# Reading a minibinder's interface on an EIIA domain, one substitution at a time

The surface this binder covers is a largely helical face of the target, with hydrophobic side chains along its middle and basic ones at its edge. Glycine-rich loops flank it on one side. The target is a PTS EIIA type-2 domain-containing protein from Thermodesulfobacteriota; such domains pass phosphate along the relay that powers bacterial sugar uptake. Every structure and every effect on binding described here is computed, and none has been measured at the bench.

Target sequence: MKIRDLLLENCFFVDINVKDKWHFFKEIAECIAKEINLPAEKIEKALVERERLGTTAVGGGIAIPHSRLEGLEKIVIAVALSRQGFYFESLDKKPVHLVFVVLAPENESSLYLKTLAQLARILKQEDIKKRLINAQNIQEFKEVLAEVDREY

Starting binder, a minibinder: EEEEEEEEEILKKLVKKVLKFLKKNGNEELKEQLEELEKEKFSFETIIIFLVRNGDILKDVVKKFLSEEIFGSDGASRIVREILIEYILDQ

Predicted structure:
């Protein structure tokens, strides 16, 4: 399995325009709901409930919101870029420009943890991170990923 | 479903062991980062992200943890061991 195989291609935002992370969760949940045939409210609630436990912004302009989701059949990833950035309450107080939303079935602990670890490994690489943030479309984004996306 | 709940509980216990070990054996910079992380509620997902993000400063502590910890053969124990080895030590 590779990160690129989990991307919801119809939920890739090149430049999302949202006020803050709470508005982001509403918008991304509506898009994801269409792709996986689950209610948008359920997706938003899962992401919001996880985020209320503590920010999923990991610093350096990145957030990795994540939650388990009842009724989901496989791990999915939705990607949003924001050229101006928006507030995600990151501990480094910087706006977030790249978001990986990770949703997992309740019974996929191994793949779920490995997916989050793979994202963290990829995004630790500053050159790759900057190129992902500056991608002009999903094809370019996936090409950058392919340079470092490993089978797991 | 009972099998899945048992794995989840084992995973939570292993993550707590990793956190305890990091606090005991980390340098002052690591302890400061753990204090910031503790202001957020811990989850095993958040800990995995933290461990991989900080892999460069954690390598020696993770090597020590792996040399001292006896892992069970269950799926949860294997998952944690794989992540520590593959994503921190070999990366």
């Amino acid at each position: 399995m590779k990160i690129r195989d989990l991307l919801l291609e119809n939920c890739f935002f090149v430049d999302i325009n949202v006020k803050d992370k709470w508005h982001f969760f509403k918008e991304i949940a509506e898009c994801i709901a269409k792709e996986i045939n689950l209610p948008a409210e359920k997706i938003e609630k899962a992401l919001v409930e996880r985020e209320r436990l503590g920010t999923t912004a990991v610093g350096g302009g990145i957030a990795i919101p994540h939650s388990r989701l009842e009724g989901l059949e496989k791990i999915v990833i939705a990607v949003a870029l924001s050229r101006q950035g928006f507030y995600f309450e990151s501990l480094d107080k910087k706006p977030v420009h790249l978001v990986f939303v990770v949703l997992a079935p309740e019974n996929e602990s191994s793949l779920y943890l490995k997916t989050l670890a793979q994202l963290a490994r990829i995004l630790k690489q500053e050159d790759i991170k900057k190129r992902l943030i500056n991608a002009q479309n999903i094809q370019e984004f996936k090409e950058v990923l392919a340079e470092v996306d490993r089978e797991y | 479903e009972e099998e899945e709940e048992e794995e989840e509980e084992i995973l939570k216990k292993l993550v707590k062991k990793v956190l305890k070990f990091l606090k005991k054996n980390g340098n002052e910079e690591l302890k400061e980062q753990l204090e910031e992380l503790e202001k957020e509620k811990f989850s095993f997902e958040t800990i995995i992200i933290f461990l991989v993000r900080n892999g460069d400063i954690l390598k020696d502590v993770v090597k020590k943890f792996l040399s001292e910890e006896i892992f069970g053969s269950d799926g949860a124990s294997r998952i944690v061991r794989e992540i520590l080895i593959e994503y921190i030590l070999d990366q």

At the outset, three binder helices do most of the work. Phe44, Ile79 and Ile83 of the binder meet target Leu113, while binder Val52 and Tyr87 lie against the target helix that carries Ala117 and Arg121. Binder Asp56 and Glu82 form salt bridges with target Lys124 and Lys114. Nearer the loops, binder Thr46 hydrogen-bonds to target Arg50, and the side chain of binder Arg53 hydrogen-bonds to the backbone of target Val58.

## Trial 1: Ile83→Thr

Binder Ile83 sits on helix 4, against target Leu113. The substitution puts a smaller, more polar side chain there. Predicted binding is much weaker, and the starting design remains the incumbent. The model finds no dependable placement for the variant, so it offers no new contacts to read. The likely reason is lost hydrophobic contact with the leucine.

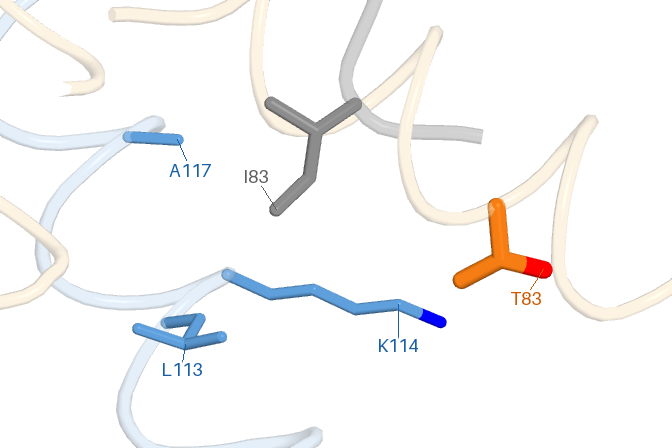
Ile83→Thr laid onto the earlier design's pose, with the old side chain in gray, the new one in orange and target Leu113, Lys114 and Ala117 in blue. In every panel, a dashed line is a polar contact in that particular model; the text goes by what most predictions agree on, which may be fewer bonds.

## Trial 2: Lys41→Gln

Binder Lys41 lies in a loop and rests against target Leu53. Glutamine keeps the polarity but drops the positive charge. Predicted binding is essentially unchanged, and the incumbent stays. Gln41 holds no lasting contact with the target, which suggests that the lysine's touch on Leu53 contributes little.

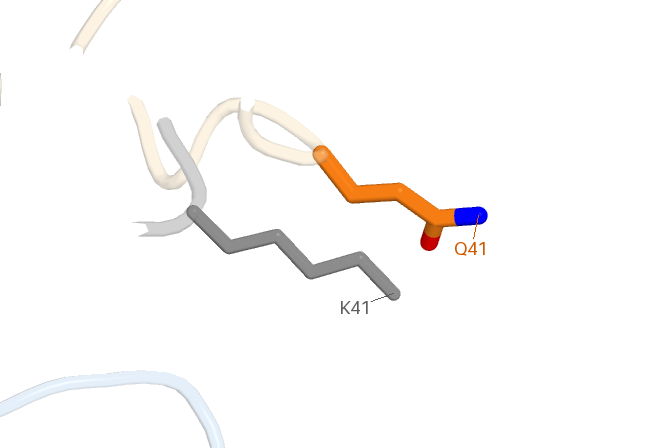
Lys41→Gln, with the old binder laid onto the new pose and no target residue close enough to be drawn.

## Trial 3: Tyr87→Leu

Tyr87, on helix 4 of the binder, spans target Ala117, Gln118 and Arg121. Leucine is hydrophobic too, but smaller and without the aromatic ring or hydroxyl. The modelled interface deteriorates badly, and the incumbent is kept. With no reliable pose for Leu87, the contacts cannot say which missing feature matters.

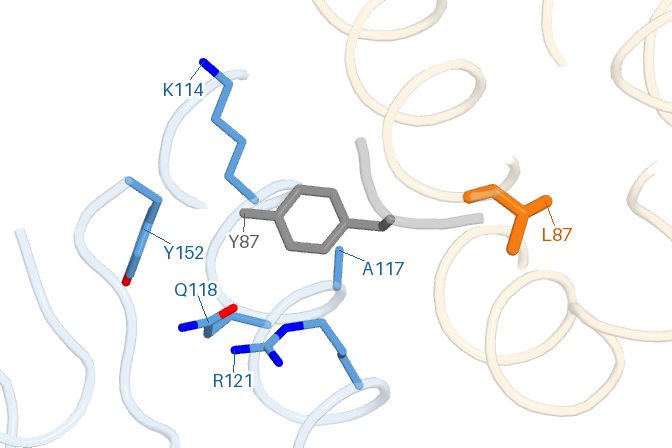
Tyr87→Leu laid onto the earlier design's pose, near target Lys114, Ala117, Gln118, Arg121 and Tyr152.

## Trial 4: Glu86→Leu

Binder Glu86 is Tyr87's neighbor on helix 4, yet it has no lasting contact with the target. The substitution trades a charged side chain for a hydrophobic one. There is no real change in predicted binding, so the incumbent stands. Leu86 makes no steady contact either, consistent with a position outside the working interface.

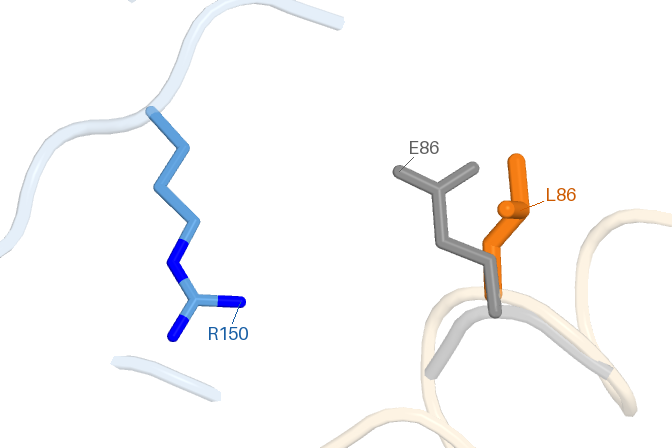
Glu86→Leu, with target Arg150 drawn nearby.

## Trial 5: Glu8→Ala

Glu8 belongs to helix 1 of the binder and makes no steady contact with the target. Alanine removes both its charge and most of its side chain. Predicted binding is greatly reduced, and the incumbent is retained. The variant's placement is too uncertain to interpret, and since Glu8 had no settled contact to lose, the interface does not explain the result.

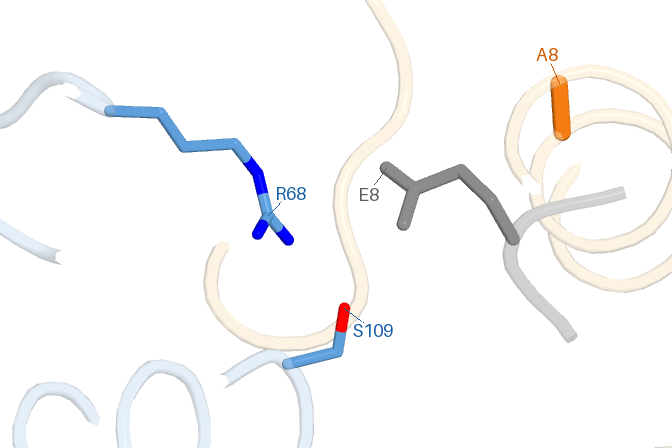
Glu8→Ala laid onto the earlier design's pose, with target Arg68 and Ser109 drawn.

## Trial 6: Val52→Tyr

On helix 3, binder Val52 fits against target Ala117, Ala120 and Arg121. Tyrosine brings an aromatic ring and a hydroxyl into that space. The modelled interface deteriorates severely, leaving the incumbent in place. No credible pose emerges for Tyr52. Its bulk is the probable problem, because the valine already sits close to two small alanines.

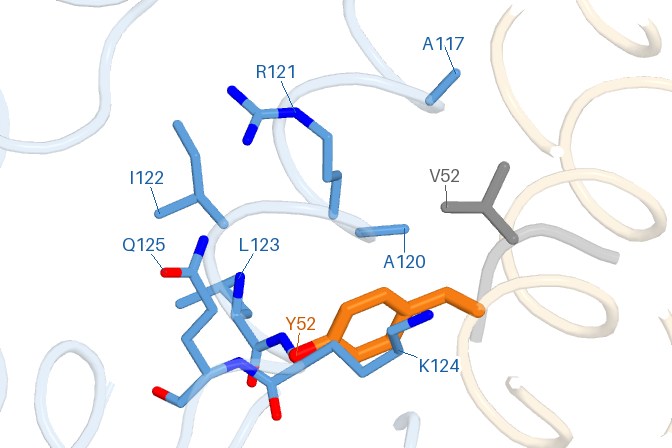
Val52→Tyr laid onto the earlier design's pose, near target Ala117, Ala120, Arg121, Ile122, Leu123, Lys124 and Gln125.

## Trial 7: Ile83→Val

This trial returns to binder Ile83 and its contact with target Leu113. Valine stays hydrophobic and is shorter by a single carbon. Even so, predicted binding is far weaker, and the incumbent holds. Val83 is not placed with any confidence. Together with the threonine result, this suggests that the full size of isoleucine matters here, not just its hydrophobic character.

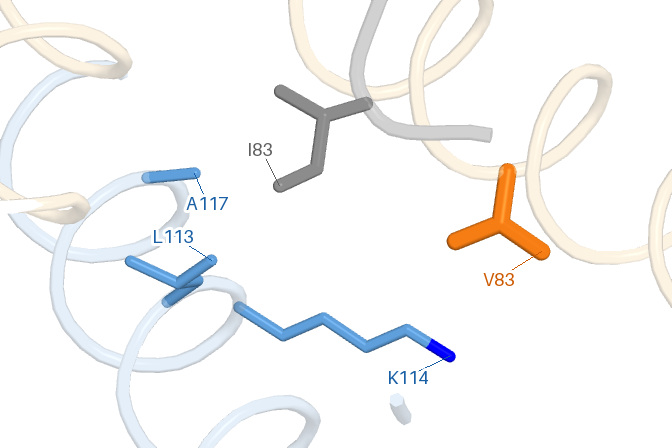
Ile83→Val laid onto the earlier design's pose, with target Leu113, Lys114 and Ala117 drawn.

## Trial 8: Asn25→Lys

Binder Asn25, at the far end of helix 1, has no steady contact with the target. Lysine adds length and a positive charge. Predicted binding is improved, and the Lys25 design becomes the incumbent. Lys25 itself still does not engage the target. Elsewhere, binder Gln33 and Leu37 now reach target Leu91 and binder Glu45 gains target Leu113, while binder Leu11 loses its contact with Leu113. How a residue away from the interface brings this about is not evident from the contacts.

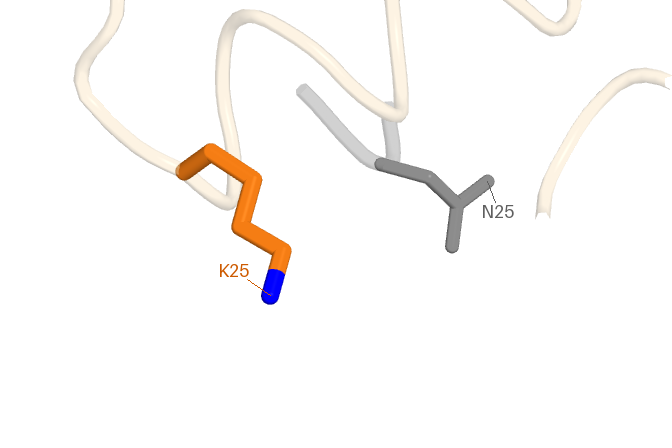
Asn25→Lys, with the old binder laid onto the new pose and no target residue close enough to be drawn.

## Trial 9: Glu45→Gln

In the incumbent, Glu45 on binder helix 3 touches target His66, Tyr112, Leu113 and Leu116. Glutamine has nearly the same size and shape but no charge. The modelled interface deteriorates drastically, so the incumbent is unchanged. Gln45 has no trustworthy pose. Because size is almost preserved, the lost negative charge is the likeliest cause, perhaps through its proximity to the histidine.

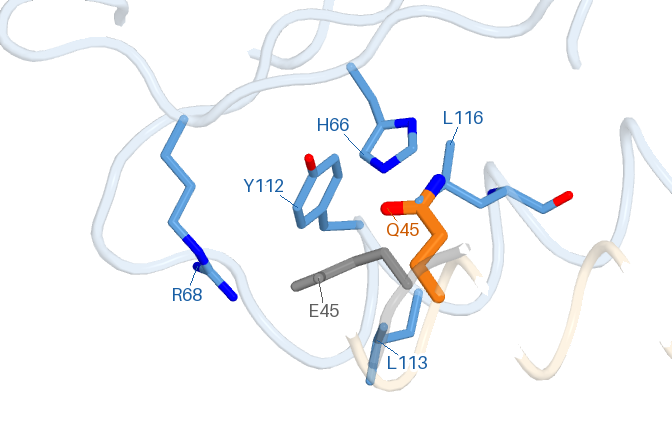
Glu45→Gln laid onto the earlier design's pose, near target His66, Arg68, Tyr112, Leu113 and Leu116.

## Trial 10: Val52→Tyr

The tyrosine substitution is tried again, now alongside Lys25. Val52 still rests on target Ala117, Ala120 and Arg121. Predicted binding is again much reduced, and the incumbent survives. The model once more fails to settle Tyr52 against the target. The change at position 25 does not rescue it, and excess bulk remains the simplest inference.

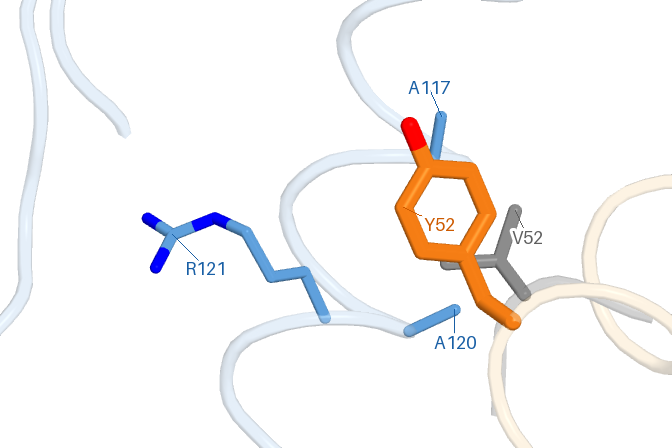
Val52→Tyr in the Lys25 background, with target Ala117, Ala120 and Arg121 drawn.

## Trial 11: Ile83→Thr

Threonine also gets a second test in the Lys25 background, where binder Ile83 still meets target Leu113. The outcome is a large loss of predicted binding, and the incumbent is kept. Thr83 again lacks a dependable placement. The need for a larger hydrophobic side chain at this position appears to hold in both backgrounds.

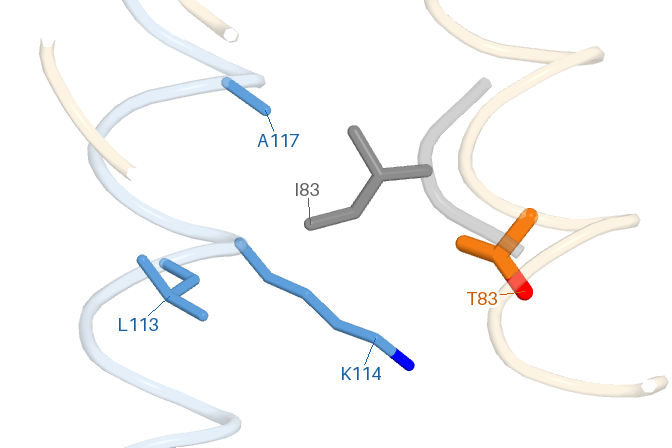
Ile83→Thr in the Lys25 background, laid onto the earlier design's pose near target Leu113, Lys114 and Ala117.

## Trial 12: Glu45→Arg

Binder Glu45 and its contacts with target His66, Tyr112, Leu113 and Leu116 are tested again, this time with a reversal of charge. Predicted binding is far weaker, and the incumbent remains. The binder adopts a different pose in which Arg45 has no lasting hold on the target. As with glutamine, the negative charge is gone, which fits the idea that this site favors an acidic residue.

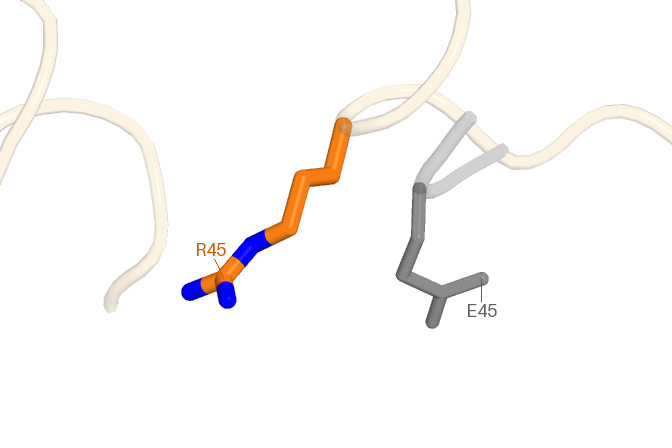
Glu45→Arg, with the old binder laid onto the new pose and no target residue close enough to be drawn.

## Trial 13: Thr46→Met

Thr46, on binder helix 3, hydrogen-bonds to target Arg50 and His66 in the incumbent. Methionine gives up that hydrogen bonding for a longer, more hydrophobic side chain. The modelled interface improves, and Met46 joins Lys25 in the new incumbent. Met46 lies against target Thr56, Val58 and His66. The added hydrophobic contact probably outweighs the lost hydrogen bonds.

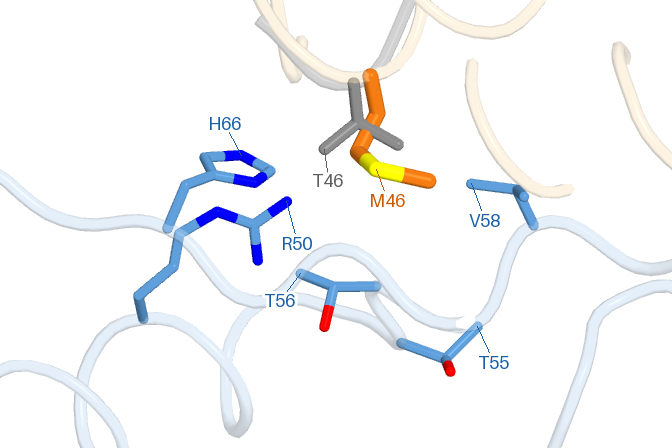
Thr46→Met, with target Arg50, Thr55, Thr56, Val58 and His66 drawn.

## Trial 14: Tyr87→Ile

Binder Tyr87 still covers target Ala117, Gln118 and Arg121. Isoleucine, like the leucine tried earlier, is a smaller hydrophobic residue without a ring. This time predicted binding is about the same, and the incumbent keeps its tyrosine. Ile87 has no steady contact, but binder Ile79 gains target Lys114, and binder Asp90 gains Arg121 and a salt bridge with Lys124. These new contacts may offset the loss.

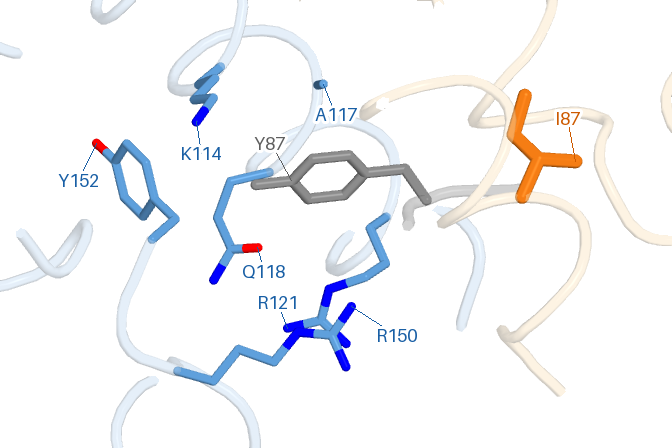
Tyr87→Ile, near target Lys114, Ala117, Gln118, Arg121, Arg150 and Tyr152.

## Trial 15: Arg53→Phe

Arg53 of binder helix 3 touches target Val58 and Ala120, hydrogen-bonds to the backbone of Val58, and sits close to the like-charged target Lys129. Phenylalanine removes the charge and adds an aromatic ring. Predicted binding is stronger, and Phe53 is carried forward with Lys25 and Met46. Phe53 meets target Val58, Gly59, Ile62, Leu123 and Lys124, while binder Phe50 newly reaches Val58 and Leu91. Broader hydrophobic contact and relief from charge repulsion both plausibly contribute.

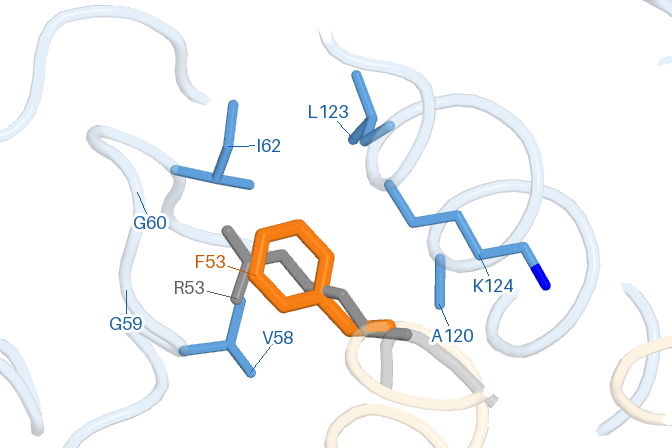
Arg53→Phe, with target Val58, Gly59, Gly60, Ile62, Ala120, Leu123 and Lys124 drawn.

## The design that emerges: Asn25→Lys/Thr46→Met/Arg53→Phe

The overall best design carries these three substitutions, and its predicted binding is far stronger than that of the start. The model is confident in its interface.

Final binder: EEEEEEEEEILKKLVKKVLKFLKKKGNEELKEQLEELEKEKFSFEMIIIFLVFNGDILKDVVKKFLSEEIFGSDGASRIVREILIEYILDQ

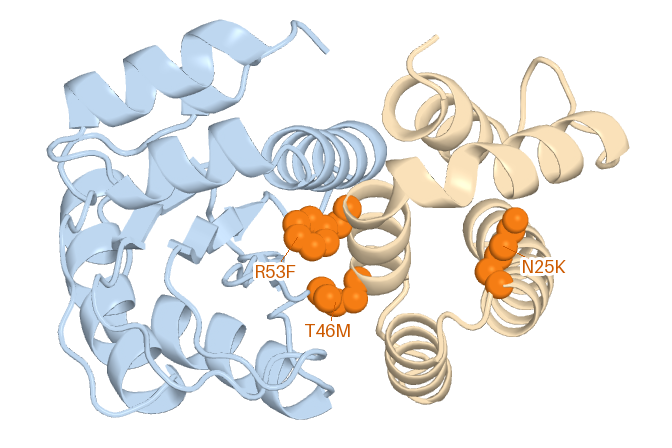
The whole final complex, with the target in pale blue, the binder in pale orange and the side chains that differ from the start as orange spheres.

## What this target wants from a binder

The predictions favor a hydrophobic core matched closely in size. Facing target Leu113, position 83 wants isoleucine; valine and threonine both fail. Position 52, against target Ala117 and Ala120, suits valine and does not accept tyrosine. Binder Phe44 and Ile79 also meet Leu113, though neither was varied.

Toward the loops, the predictions favor hydrophobic reach over hydrogen bonding: methionine at position 46 and phenylalanine at 53, both touching target Val58. Position 45, beside target His66, calls for glutamate, and neutral or positive replacements are best avoided. Acidic Asp56 and Glu82 pair with target Lys124 and Lys114, sensible partners to keep, although no trial tests them.

Position 87 is less clear. Tyrosine is the safe choice, since leucine fails in the starting design while isoleucine is tolerated in a later one; the different backgrounds prevent a clean comparison. Positions 41 and 86 tolerate the changes tried. Positions 8 and 25 are a caution: both affect predicted binding strongly enough to matter without steadily touching the target, so a residue's lack of contact does not make it free to change.